Designing a minibinder against a GNAT family N-acetyltransferase

The surface covered by the binder, on a GNAT family N-acetyltransferase from Gammaproteobacteria, consisted largely of loops, with parts of helices and strands among them. It presented a mixture of aromatic rings, charged side chains and exposed backbone groups.

Target sequence: MELILPANQYRDSYIDYIDELGREERYPFPMDFDYSDFEKMLAKINDFSKGVNLPSGFVQSSTFWLVDSGALVGVTNIRHRLNKEIEHCGGHIGLSIRPSYRGKGLGNKLMHLSIEKLWQLGVDTIHIHCYKDNMSSARAIISNGGQLISELPLEYKVVQRYLVTRT

Starting binder, 79 residues: MSERQRELVRLFEERYGLRPSVSVRAFRRLLEEVLSEEDVEELRRRKFRPKDEDDGDVPLNAEERREYLRQALEFLRER

The predicted pose of the binder on its target:
């Protein structure tokens, strides 16, 4: 099981992953991209990682795919820096576990690997946000050293804001 | 707010409350759970930027998505 850069080799597994999501949120944000031209999608993801052609309000971010035994099982997007909006709500890490692979501890593993990538980029204080009622996400953040610093009440949800500090 | 307006806000928070940005495609999918296809298309035409120039791929930053949500809520108030 390893993180890779998005690659054409996993095109069919990615399409199956999207099909499994159905009406669920396509998260993190690169999963919203049109994948009918897969090479174009990969190039767009790469542009984000290089910090080129960024739409207004976006920051440089890298996407990695968690692969296991030839299957794409998770996606993470890590932001290299924050702006005011993202620091308020969003944070450095967005991740997803393929529905059929949930409940197996992969979220915790993917969170750990995402944090390590950010440390390698020189991000020593990592902001990670999740919904209060998403117990799996909260547990993954806390088990990886997350400290709750605040809560942001929305109309129907509460967002928890965590920090992970490199010791 | 009307029931449909409350449902739109609830769905938006449930799905995208953690996002500083949302793609046009993602926002359209959300709107289609509350509005008919005809109503979604009418909302898009009203902005005088009748696209989907991105066919869904153009991401809306935080300011843009807040404005689009505001316009959708106003549209629902009129209906």
């Amino acid at each position: 099981m390893e993180l890779i850069l998005p690659a054409n080799q996993y095109r069919d597994s990615y399409i199956d992953y999207i099909d499994e999501l159905g009406r669920e949120e396509r998260y993190p944000f690169p999963m919203d991209f049109d994948y009918s031209d897969f090479e174009k999608m990969l190039a767009k993801i790469n542009d984000f990682s290089k910090g080129v052609n960024l739409p207004s309000g976006f920051v440089q971010s890298s996407t990695f795919w968690l692969v296991d035994s030839g299957a794409l099982v998770g996606v993470t997007n890590i932001r290299h820096r924050l702006n005011k909006e993202i620091e308020h709500c969003g944070g450095h890490i967005g991740l997803s576990i393929r529905p059929s692979y949930r409940g197996k501890g992969l979220g915790n593993k993917l969170m750990h690997l995402s944090i390590e990538k950010l440390w390698q980029l020189g991000v020593d204080t990592i902001h990670i946000h999740c919904y209060k009622d998403n117990m799996s996400s909260a547990r993954a953040i806390i088990s990886n050293g997350g400290q709750l610093i605040s809560e942001l009440p929305l109309e129907y949800k509460v967002v928890q804001r965590y920090l992970v500090t490199r010791t | 707010m009307s029931e449909r307006q409350r449902e739109l806000v609830r769905l938006f928070e449930e799905r995208y409350g953690l996002r500083p940005s949302v793609s046009v495609r993602a926002f359209r999918r959300l709107l289609e759970e509350v509005l008919s296809e005809e109503d979604v298309e009418e909302l898009r035409r009203r902005k005088f930027r009748p696209k989907d120039e991105d066919d869904g791929d153009v991401p809306l930053n935080a300011e843009e998505r807040r404005e689009y949500l505001r316009q959708a809520l106003e549209f629902l108030r009129e209906r």

Nothing was measured; all structures and outcomes here are computed predictions.

In the starting model, the binder's first helix lay against the target loop from Leu154 to Lys157. The binder loop that followed ran past target Tyr131, Tyr27 and Phe58, and the second helix met target Asp32 and Asp34. A later binder loop reached target Phe33, Lys44 and Phe58, and the fourth helix touched target Glu85. Each step applied one or more changes to the template, meaning the best design up to that point.

1. In the Arg19 to Gln variant, predicted recognition of the target was about equal to that of the template. In this binder loop, arginine had formed salt bridges with target Glu25 and Asp32. Glutamine hydrogen-bonded to Glu25 instead, kept the bond to the backbone of target Arg26 and added contact with target Phe29. The positive charge therefore seemed dispensable, but the change was not adopted.

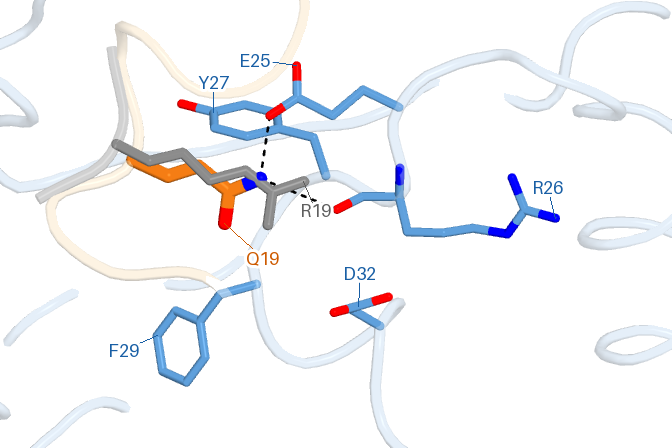
Binder Arg19 to Gln, with the old side chain in gray, the new one in orange, and target Glu25, Arg26, Tyr27, Phe29 and Asp32 in blue. Dashes in these pictures mark polar contacts in a single prediction; the description keeps to bonds found in a majority of the models.

2. The binder was altered by Arg6 to Tyr, Val9 to Lys, Arg19 to Tyr and Ser21 to Leu. Its predicted grip on the target was thereby loosened, and the template stood. In the first helix, Val9 had rested on target Glu155 and Tyr156, while Ser21 in the loop had met target Phe58. The variant could not be placed reliably on the target, so no single change could be blamed.

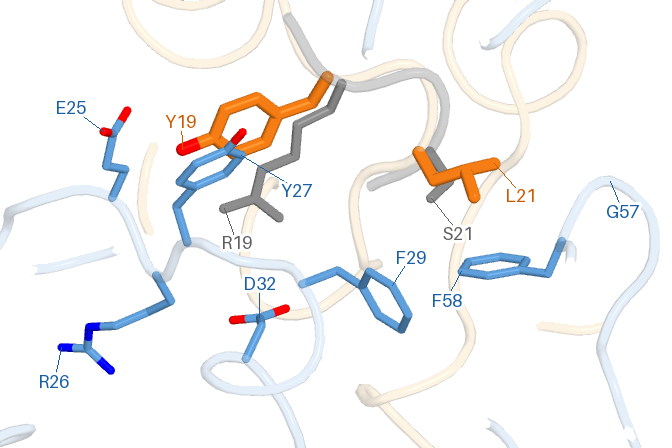
Binder Arg19 to Tyr and Ser21 to Leu, with target Glu25, Tyr27, Phe29, Asp32 and Phe58.

3. The outcome of Glu33 to Gln was a predicted loss of binding. This second-helix glutamate had only grazed target Arg23, and glutamine made no lasting contact; binder Arg19 also stopped packing against target Glu25. Removing a negative charge near an arginine may have cost some attraction, though such a marginal contact explained little. The change was dropped.

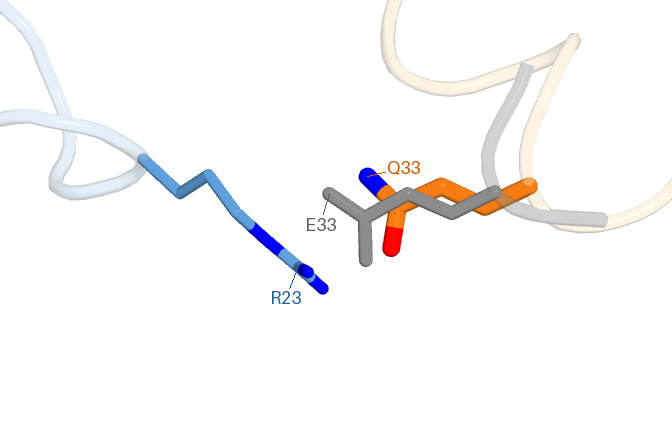
Binder Glu33 to Gln, with target Arg23.

4. In the variant combining Tyr16 to Leu, Gly17 to Met, Ser23 to Lys and Ala62 to Lys, modelled recognition was far poorer than in the template. The backbone of Gly17, just past the first helix, had hydrogen-bonded to target Tyr131, and Ala62 in the fourth helix had touched target Glu85. Replacing three small residues with long ones may have crowded the interface, but no trustworthy arrangement of the complex emerged to show it. All four were discarded.

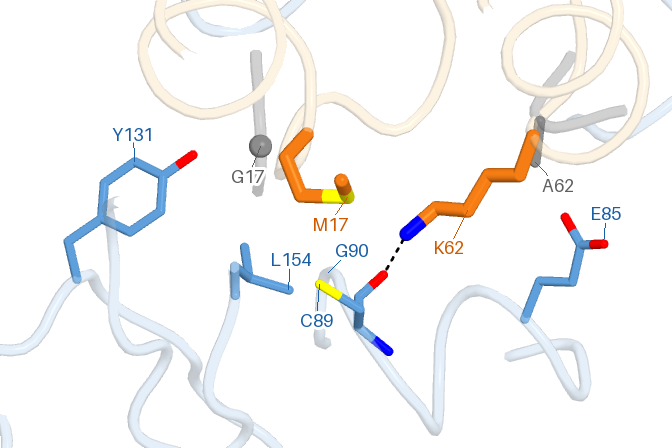
Binder Gly17 to Met and Ala62 to Lys, with target Glu85, Cys89, Tyr131 and Leu154.

5. The binder was altered by Ser23 to Thr, and its predicted grip was tightened. Serine at this loop position had scarcely reached target Asp32. Threonine hydrogen-bonded to it and nestled against target Phe29 and Phe33. Its hydroxyl and methyl groups plausibly suited a spot where a carboxylate sat beside two rings. Elsewhere, the backbone of binder Ala26 gained a bond to target Asp32, although binder Arg19 lost some contact. This variant became the template.

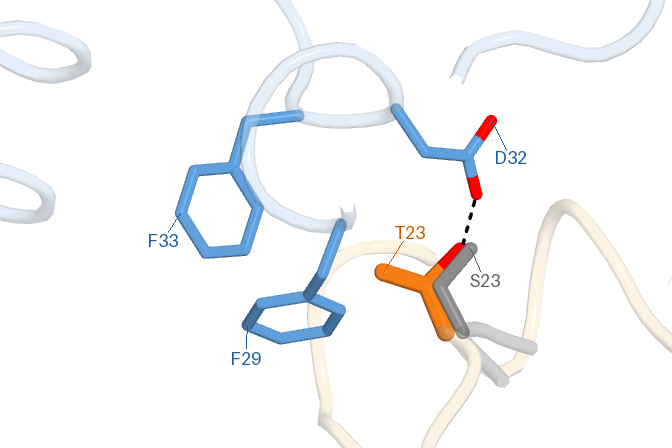
Binder Ser23 to Thr, with target Phe29, Asp32 and Phe33.

6. The outcome of Leu18 to Pro was a large loss of predicted binding. From its loop, leucine had lain across the target strand residues His129, Cys130, Tyr131 and Val159, with a backbone hydrogen bond to Tyr131. Proline touched target Tyr131, Leu154 and Val159 but lacked that bond, and binder Glu13 and Arg19 each lost a bond to the target backbone. Proline has no amide hydrogen and restricts the chain, so it probably disturbed the surrounding segment. Leucine was retained.

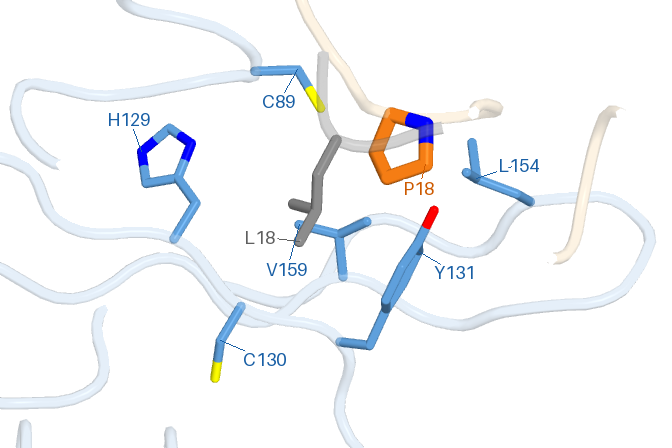
Binder Leu18 to Pro, with target His129, Cys130, Tyr131, Leu154 and Val159.

7. In the variant carrying Leu18 to Gly, Thr23 to Ser, Pro59 to Tyr and Asn61 to Ser, computed recognition was poorer than in the template. All four lay in binder loops. Gly18 and Ser23 kept their hydrogen bonds but gave up their packing. Tyr59 lacked proline's contact with target Phe29, and Ser61 let go of target Ser56, Gly57 and Phe58. Thinner packing was a likely cause, though the share of each change was unknown. None was kept.

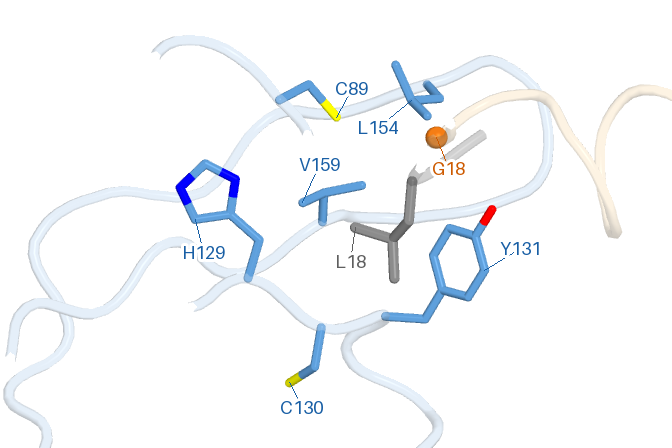
Binder Leu18 to Gly, with target His129, Cys130, Tyr131 and Val159.

8. The binder was altered by Leu18 to Glu. Its expected grip was greatly loosened, and the change was rejected. No dependable bound structure was obtained. A reasonable inference was that the largely nonpolar patch around target Tyr131 and Val159 accommodated a charge poorly, since stripping water from a carboxylate is costly.

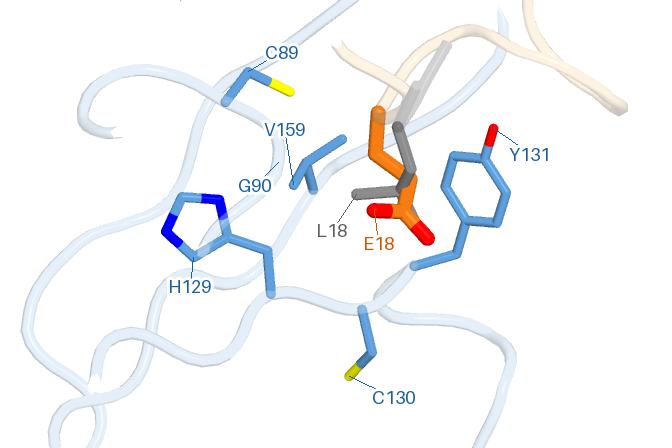
Binder Leu18 to Glu, with target Cys89, His129, Cys130, Tyr131 and Val159.

9. The outcome of Tyr16 to Phe was a gain in predicted binding. At the end of the first helix, both rings merely brushed target Glu25 and Tyr131, so the contacts did not explain why removing the hydroxyl helped. Phe16 joined Thr23 in the template.

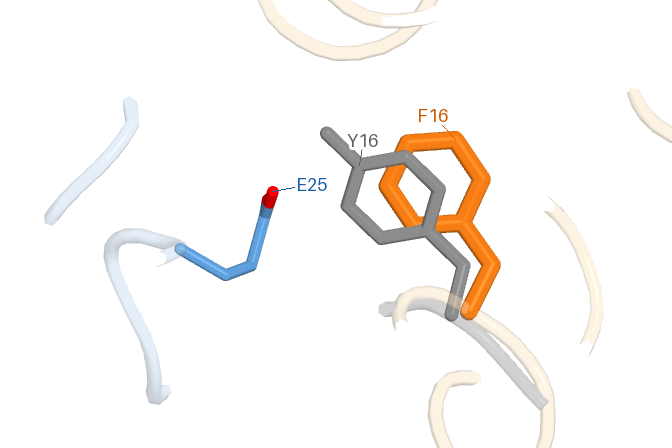
Binder Tyr16 to Phe, with target Glu25.

10. In the Ser21 to Ala variant, predicted recognition roughly matched that of the template. Alanine preserved the loop's contact with target Phe58 and added one with target Phe29. The serine hydroxyl was apparently unnecessary beside these rings, yet removing it brought no clear benefit, and the template was left alone.

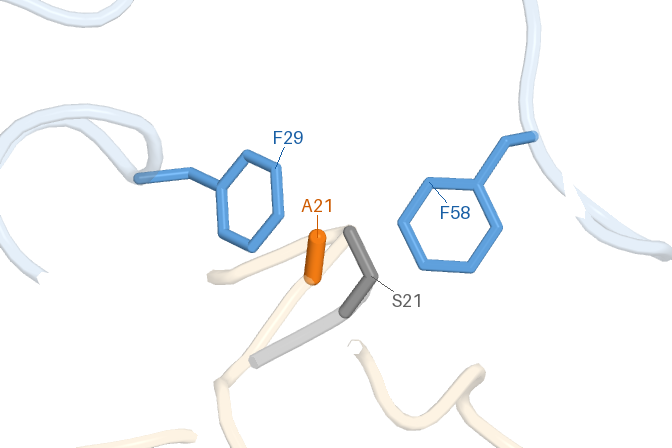
Binder Ser21 to Ala, with target Phe29 and Phe58.

11. The binder was altered by Arg19 to Gln, Ser21 to Ala, Lys51 to Leu and Pro59 to Leu. Its modelled grip was thereby tightened. Gln19 gave up arginine's charge pairing but bonded to the backbone of target Phe29 as well as Arg26, and binder Pro20 and Ala21 both settled against Phe29. Leu59 left target Pro55 and reached target Phe33 and Phe48 while still touching Phe29 and Phe58. Loop position 51 had no stable contact before or after, and binder Leu18 lost its backbone bond to target Tyr131. Fuller coverage of the phenylalanine cluster was a plausible explanation, but Leu59 was never tried alone, and the changes at 19 and 21 had been neutral singly. All four entered the template.

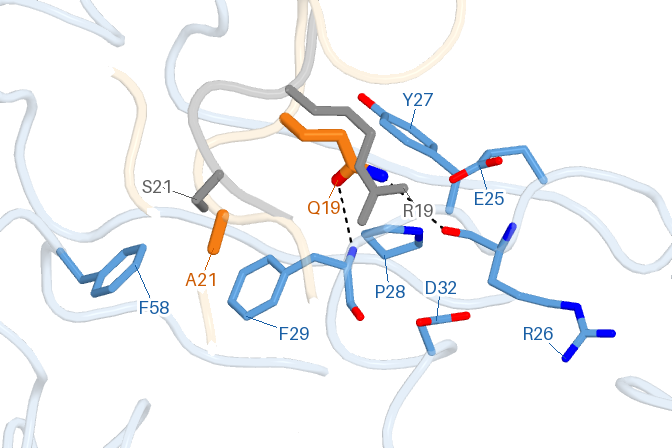
Binder Arg19 to Gln and Ser21 to Ala, with target Glu25, Arg26, Tyr27, Phe29 and Phe58.

12. The outcome of Asn61 to Met was no real difference in predicted binding. Asparagine in this loop had bonded to the backbone of target Ser56 and touched target Gly57 and Phe58; methionine met only Phe58. Nonpolar contact with the ring may have offset the lost hydrogen bond. Asparagine stayed.

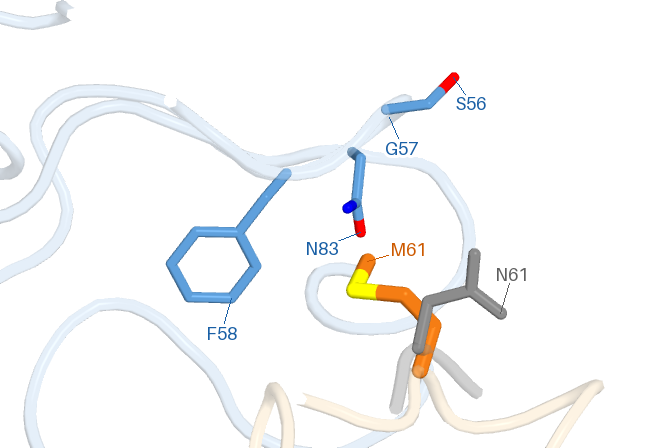
Binder Asn61 to Met, with target Ser56, Gly57, Phe58 and Asn83.

13. In the Leu18 to Phe variant, computed recognition was poorer than in the template. The ring kept contact with target Cys130 and Tyr131 but exchanged His129 and Val159 for Tyr27, Cys89 and Gly90. Next to it, binder Gln19 lost its hold on target Phe29. The bulkier side chain seemed to displace the loop, suggesting that hydrophobicity alone was insufficient here. The change was not kept.

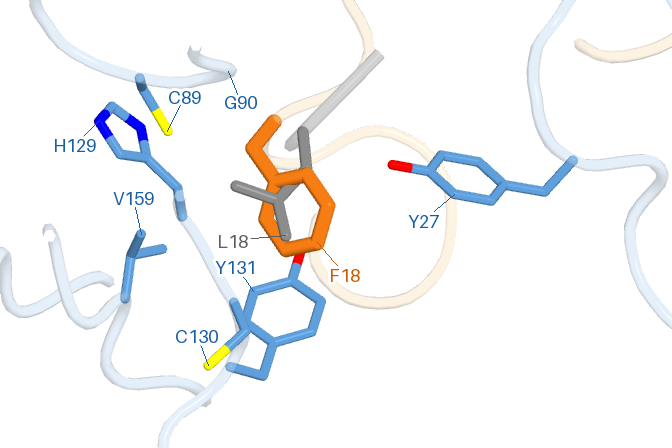
Binder Leu18 to Phe, with target Tyr27, Cys89, Gly90, His129, Tyr131 and Val159.

14. The binder was altered by Glu14 to Asp, Leu18 to Phe, Pro20 to Gly and Leu30 to Phe, and its predicted grip was loosened. Asp14 formed a salt bridge with target Lys157, and Phe18 made a backbone bond with target Gly90, while position 30 in the second helix remained without steady contact. Gly20, however, lost proline's packing against target Phe29 and Arg79, and binder Gln19 again parted from Phe29. This echoed step 13, although the flexible glycine could also have contributed. The template stood.

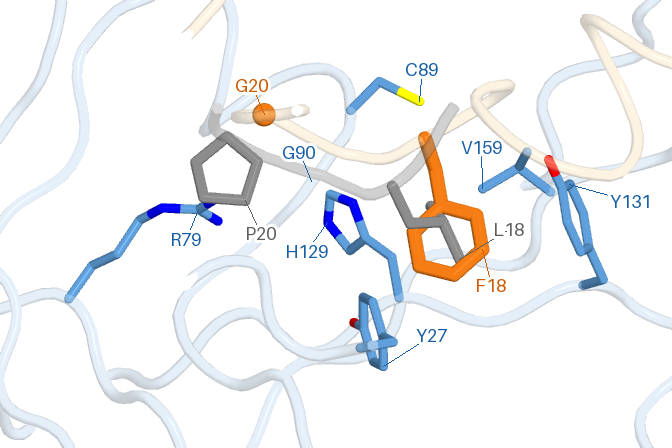
Binder Leu18 to Phe and Pro20 to Gly, with target Arg79, Gly90, His129, Tyr131 and Val159.

15. The outcome of Glu14 to Asp alone was essentially unaltered binding in the prediction. Both acids leaned on target Lys157 from the first helix, and the shorter one added a salt bridge. Surface ion pairs often yield little because water already solvates both partners well, which may have applied here. Glutamate was retained.

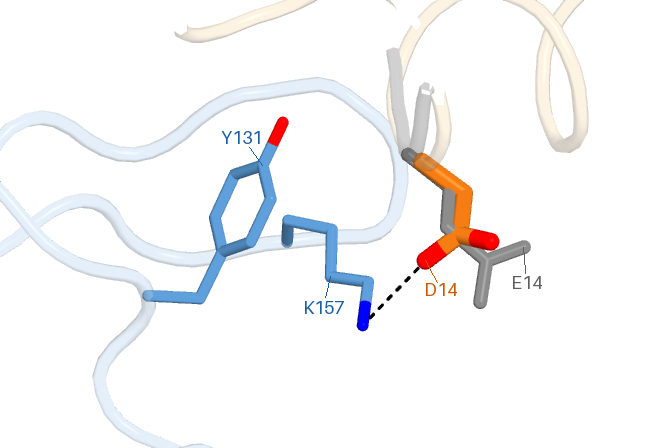
Binder Glu14 to Asp, with target Tyr131 and Lys157.

16. In the variant with Gly17 to Pro, Ala26 to Val, Glu33 to Lys and Leu59 to Ile, modelled recognition was poorer than in the template. Pro17 gained packing against target Cys89 and Leu154, but Val26 in the second helix lost the backbone bond to target Asp32, and Lys33 reversed the charge near target Arg23. Ile59, branched closer to the backbone than leucine, touched target Pro55 in place of Phe33 and Phe48. Any of these could have mattered, and none was carried forward.

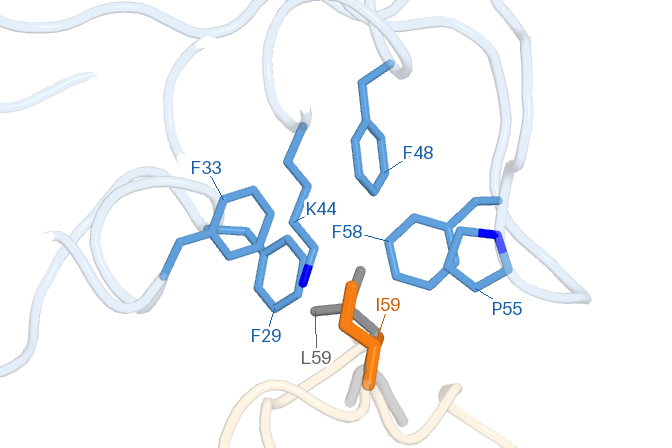
Binder Leu59 to Ile, with target Phe29, Phe33, Phe48, Pro55 and Phe58.

17. The binder was altered by Glu14 to Asp, Leu18 to Asn, Glu33 to Asp and Ala62 to Met. Its predicted grip stayed much as it was. Asn18 packed only against target Tyr131, regaining the backbone bond there, and binder Gln19 and Pro20 lost touch with target Phe29. Meanwhile, Asp14 and Asp33 formed salt bridges with target Lys157 and Arg23 respectively, and Met62 reached target Cys89 as well as Glu85. Gains and losses may have cancelled. The template was kept.

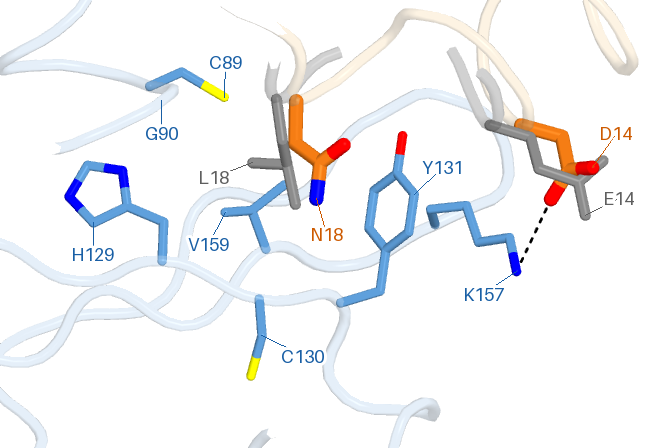
Binder Leu18 to Asn and Glu14 to Asp, with target His129, Cys130, Tyr131, Lys157 and Val159.

The best design overall came from step 11 and carried Tyr16 to Phe, Arg19 to Gln, Ser21 to Ala, Ser23 to Thr, Lys51 to Leu and Pro59 to Leu. Its predicted binding was far better than that of the starting binder, and its interface was modelled with confidence.

Final binder: MSERQRELVRLFEERFGLQPAVTVRAFRRLLEEVLSEEDVEELRRRKFRPLDEDDGDVLLNAEERREYLRQALEFLRER

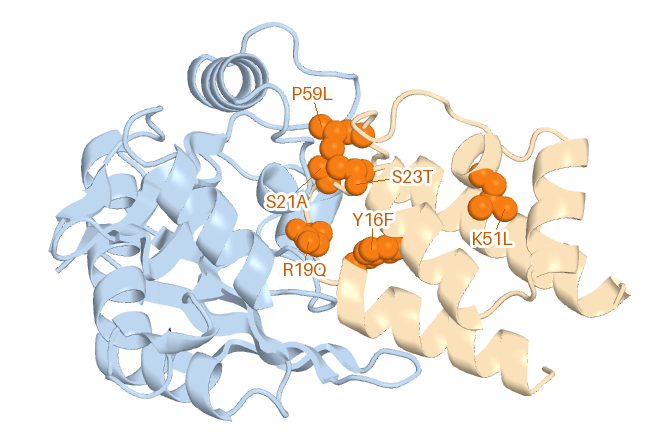
The whole final complex, with the target in pale blue, the binder in pale orange and the side chains that differ from the start as orange spheres.

The predictions favored a binder that covered target Phe29, Phe33, Phe48 and Phe58 while hydrogen-bonding to target Asp32 and nearby backbone. Threonine at binder position 23 supplied both kinds of contact and helped on its own, as did phenylalanine at 16 for less evident reasons. A neutral amide at 19, a small side chain at 21 and leucines at 51 and 59 were favored only as a group. Binder Glu13, Arg25, Asp57 and Arg66 provided polar contacts in both the starting and final models, but were never varied.

At binder position 18, the predictions favored leucine against the target strands and disfavored proline, glutamate and phenylalanine; asparagine was tolerated in the company of other changes. They also favored keeping an acid at 33 and, less certainly, glycine at 17 and proline at 20. Extra salt bridges alone offered little predicted benefit, and changes that disturbed the fit of the binder loop from 18 to 23 were generally best avoided.